Biochemist: The target is a gammaproteobacterial homolog of the co-chaperone HscB: MQIDLAANYFELFSLPIRFEVDLDKLASRYRSLQTESHPDRFANADAQTRRRSVQFAALINEANETLKVPLKRGFYLLKLRGLDDSNDARTTSDTEFLMQQMEYRERLEEIPNAADPLASADGLREDIVAENTRLFKSFEKEYIADNNNAAQECLMKLQFYNRLLSQLDDTEARLEDELL

The starting minibinder is: MSKIEKYKAAKALYERTGDDVLLDLILIFYMAWKILSDDDDDDDELEELLEEIMEKIEERVEYILENA

Where do they meet?

Structural biologist: Every structure and binding effect here is a computational prediction, with no laboratory measurement behind it. The binder's second and third helices cover a helical surface of the target, where hydrophobic L98, M99, M102 and F160 lie beside charged R105, E106, E109 and R163. Target Q167 and the loop from T91 to D94 flank this patch.

Biochemist: What happens with A32→D and I53→E in the binder?

Structural biologist: That variant ranks far worse. Binder A32 grazes target L98, and I53 rests against M102. The variant has no reliable modelled placement, but carboxylates beside these hydrophobic residues are probably costly. Neither change can be blamed alone.

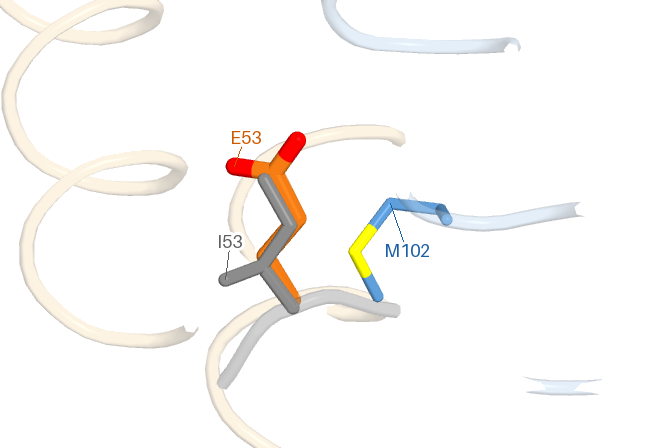
I53→E near target M102, overlaid on the earlier pose, with the old side chain gray, the new one orange and target residues blue. In every panel, a dashed line is a polar contact in that particular model; some don't hold up in repeat predictions, and the text doesn't count them.

Biochemist: And I28→S with L46→W?

Structural biologist: The pair is expected to hurt badly. Binder I28 touches target Q101, M102, R105 and F160, while L46 just brushes T95. Serine could leave a hollow and tryptophan could crowd the edge, though the variant's position is too uncertain to tell.

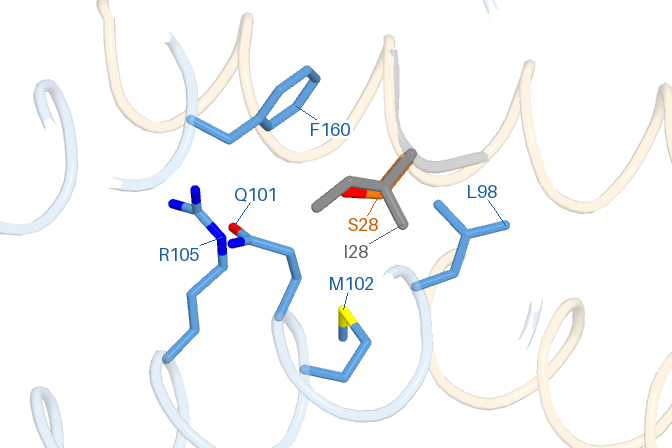
I28→S overlaid on the earlier pose, with target L98, Q101, M102, R105 and F160.

Biochemist: What about E52→S and I53→M?

Structural biologist: Together they rank worse. Both original side chains lie against target M102. A short serine and a flexible methionine may cover it less well, but no dependable pose emerges to check that.

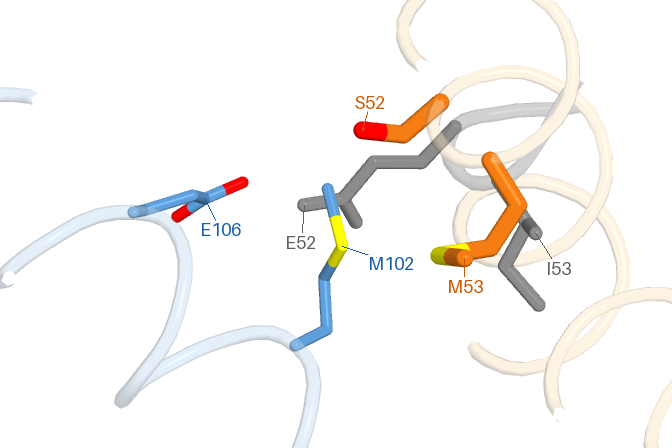
E52→S and I53→M with target M102 and E106.

Biochemist: How does M31→W fare?

Structural biologist: It is predicted to destabilize the complex greatly. The binder's methionine fits among target T91, L98 and F160. A rigid indole may be too bulky there, although the new contacts cannot be modelled with confidence.

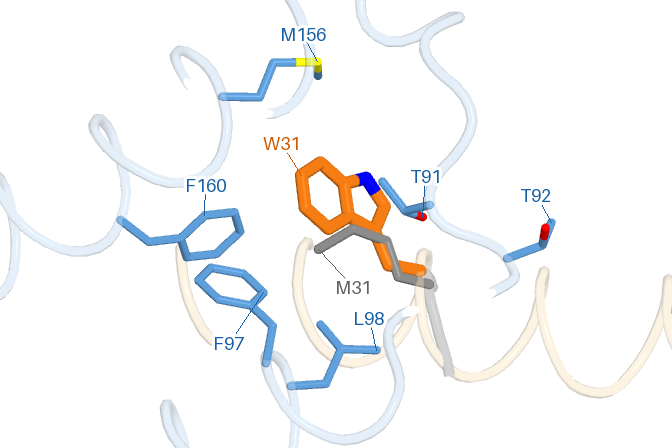
M31→W with target T91, L98, M156 and F160.

Biochemist: And K34→W?

Structural biologist: That also ranks far worse, with no trustworthy pose. Binder K34 only skims target T91, so its contacts do not explain so large a drop.

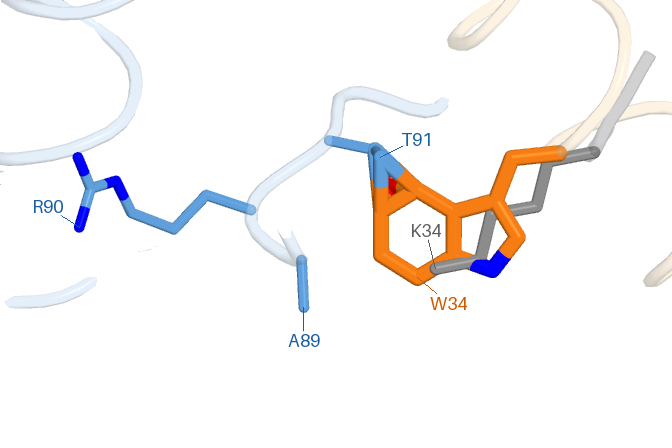
K34→W with target A89, R90 and T91.

Biochemist: What does E52→Y do?

Structural biologist: It is expected to help. The tyrosine keeps the glutamate's contact with target M102 and adds a hydrogen bond to E106, while binder I28 gains contact with L98. A ring with a hydroxyl plausibly suits this border between a methionine and an acid. The variant becomes the best design so far.

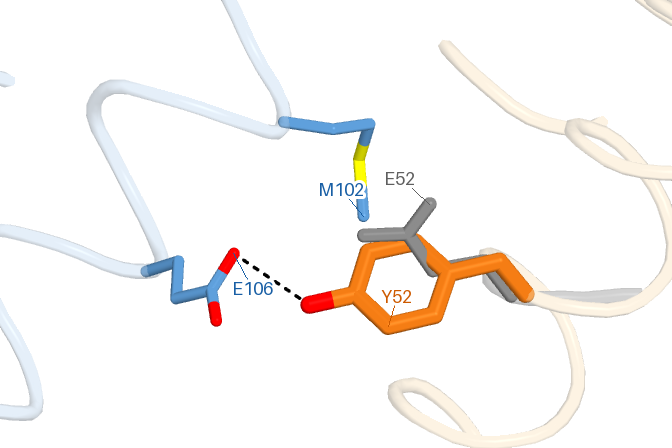
E52→Y with target M102 and E106.

Biochemist: Suppose we add V21→T and K56→E to that.

Structural biologist: The result ranks far worse. Binder V21 sits against target Q167, which threonine hardly reaches. At binder position 56, contact with M102 survives, but the salt bridge to target E109 gives way to two neighboring negative charges. Repulsion is a likely contributor, though the changes are not separated.

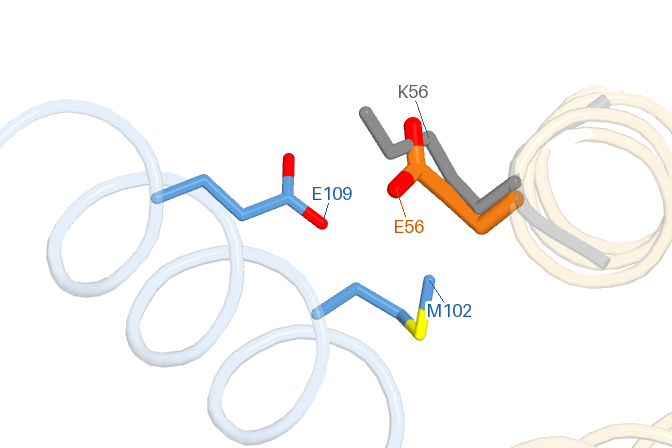
K56→E with target M102 and E109.

Biochemist: What about Y30→K?

Structural biologist: This is predicted to stabilize the complex, and it joins Y52 in the best design so far. The tyrosine leans on target T91, whereas the lysine has no steady partner, and binder L49 loses contact with M102. The contacts do not account for the gain.

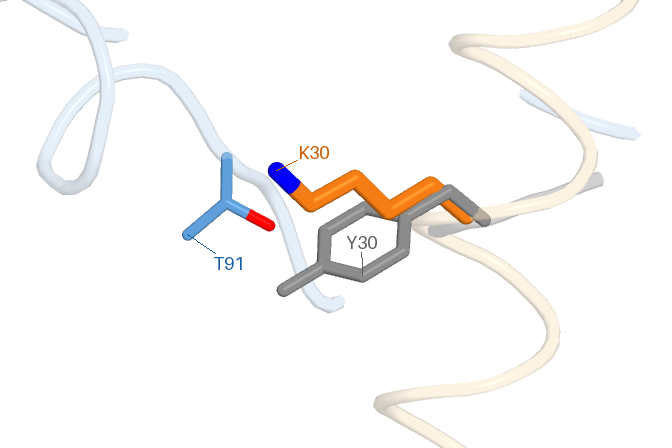
Y30→K with target T91.

Biochemist: And I28→N?

Structural biologist: It is expected to hurt a great deal. Isoleucine reaches target L98, Q101, M102 and F160, and asparagine keeps only L98. Binder L25 and L49 also lose their contacts with M102 and M99, respectively, although K30 now meets T91. A polar amide seems poorly suited to this hydrophobic center.

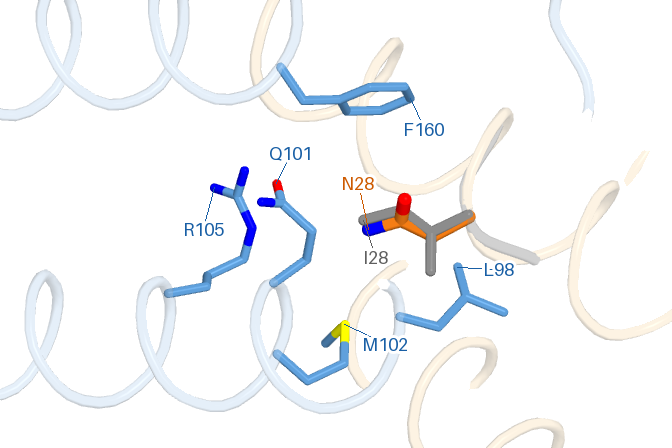
I28→N with target L98, Q101, M102 and F160.

Biochemist: How about M31→V?

Structural biologist: Valine ranks far worse. In the best design so far, methionine spans target T91, L98, M156 and F160. Valine meets only T92 and L98, and neighboring contacts rearrange. Taken with the tryptophan result, this suggests the site needs both reach and flexibility.

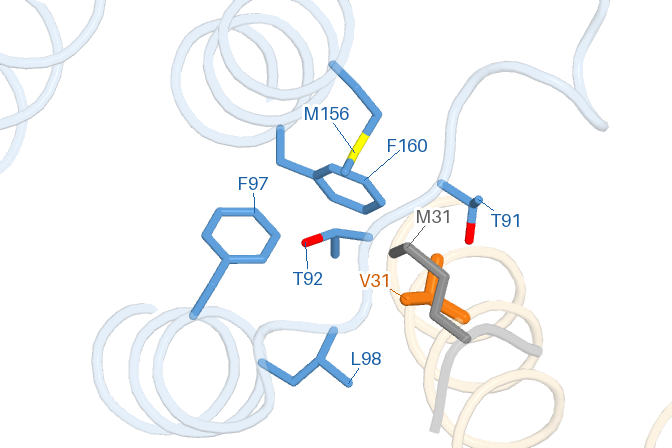
M31→V with target T91, T92, L98, M156 and F160.

Biochemist: What comes of I35→L with E45→L?

Structural biologist: They are predicted to destabilize the complex. Binder position 35 still touches target S93, and L45 makes fuller contact with M99 than the glutamate does. Binder M31 picks up T92, but I28 loses L98. That central loss may outweigh the gains at the edge, whichever change causes it.

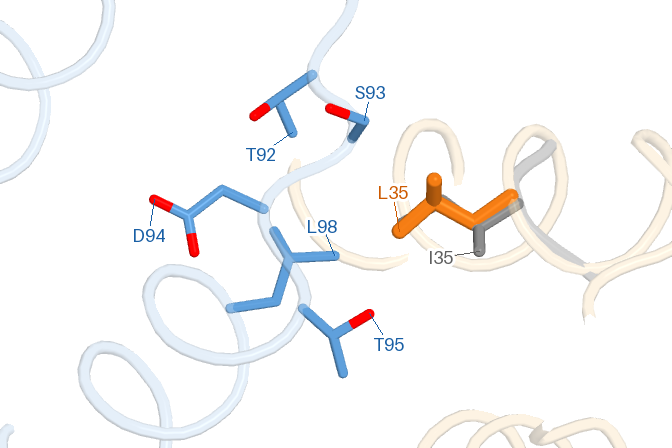
I35→L with target T92, S93 and T95.

Biochemist: And L27→V?

Structural biologist: That ranks far worse. Both side chains touch target F160, and binder M31 gains contact with R90, so the contacts offer no clear explanation. Valine is shorter and less favorable in a helix, and either could matter.

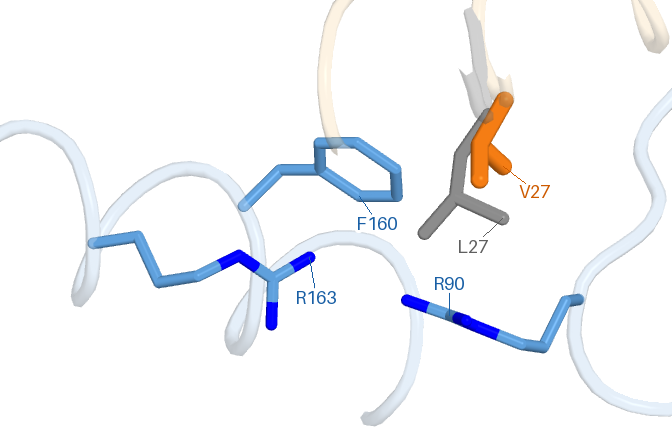
L27→V with target R90, F160 and R163.

Biochemist: What does V21→K do?

Structural biologist: It is expected to hurt. Lysine keeps valine's contact with target Q167 but brings a positive charge near R174, which probably repels it.

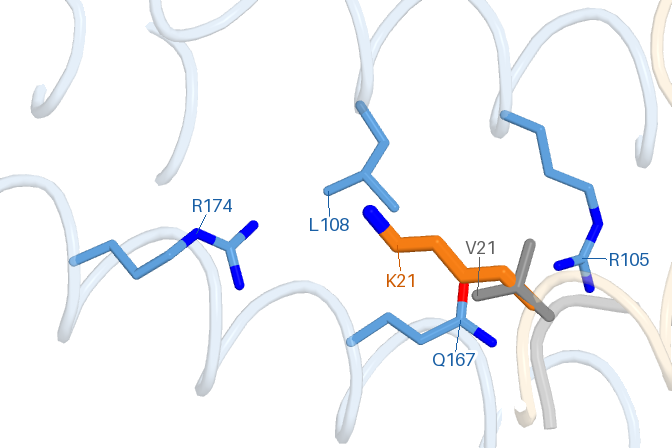
V21→K with target Q167 and R174.

Biochemist: And L46→Q?

Structural biologist: Glutamine ranks worse, even though it forms a hydrogen bond to target T95, which leucine only grazes. That bond may not repay the cost of shedding water, or leucine may support the binder's own fold.

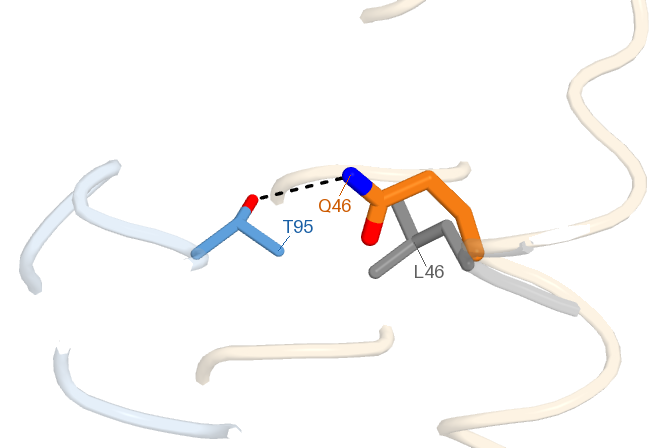
L46→Q with target T95.

Biochemist: What about D20→T with L49→F?

Structural biologist: The pair is predicted to stabilize the complex. Binder D20 scarcely reaches target Q167, whereas T20 hydrogen-bonds to it, including through the backbone. L49 touches only target M99, while F49 spreads across L98, M99 and M102, a hydrophobic surface that suits an aromatic ring. Binder L23 also gains contact with R163, and Y52 with E106. Either change could drive the gain, and both enter the best design so far.

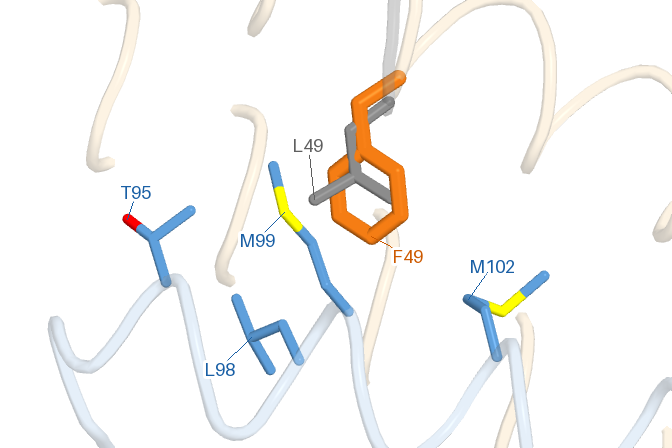
L49→F with target L98, M99 and M102.

Biochemist: And then I35→M with F49→W?

Structural biologist: Those are expected to hurt severely. Methionine keeps isoleucine's contact with target S93 and adds T95, while tryptophan touches the same residues as phenylalanine. The contacts leave the drop unexplained. Extra bulk might strain the fit, but neither change is isolated.

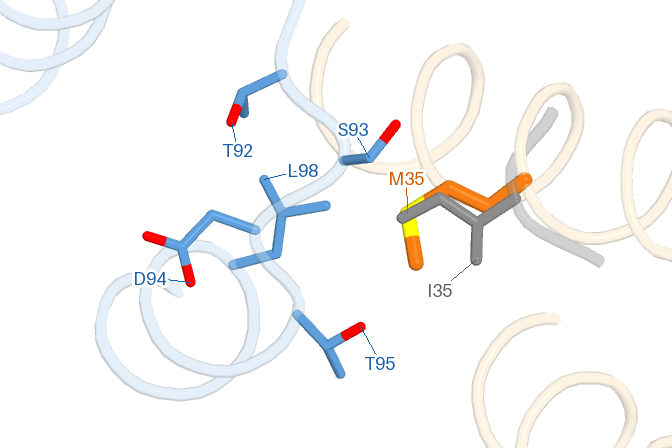
I35→M with target S93 and T95.

Biochemist: Which design is best overall?

Structural biologist: The one carrying D20→T, Y30→K, L49→F and E52→Y. It ranks far better than the start, and its interface is predicted with confidence. Its sequence is: MSKIEKYKAAKALYERTGDTVLLDLILIFKMAWKILSDDDDDDDELEEFLEYIMEKIEERVEYILENA

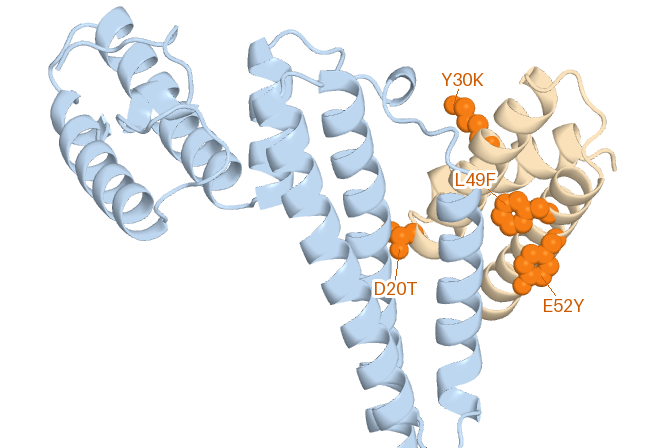
The final complex, with the target pale blue, the binder pale orange and side chains that differ from the start as orange spheres.

Biochemist: So what does this target want from a binder?

Structural biologist: The predictions favor well-fitted hydrophobic side chains over target L98, M99, M102 and F160. On the binder, that means isoleucine at 28, a long, flexible methionine at 31 and leucine at 27, with L25 and I53 against M102. Phenylalanine fits at 49, though its benefit appears only alongside T20.

Around that center, they favor complementary polar groups. Binder D24 forms salt bridges with target R105 and R163, and K56 forms one with E109. Y52 hydrogen-bonds to E106, and T20 to Q167. Lysine is preferred to tyrosine at binder position 30, for unclear reasons.

The predictions argue against polar residues at binder position 28, valine at 27 or 31, tryptophan at 31 or 34, and lysine at 21, near target R174. An acid at 56, facing E109, is also suspect. An added contact is not enough by itself, since glutamine at 46 gains a hydrogen bond and still ranks worse.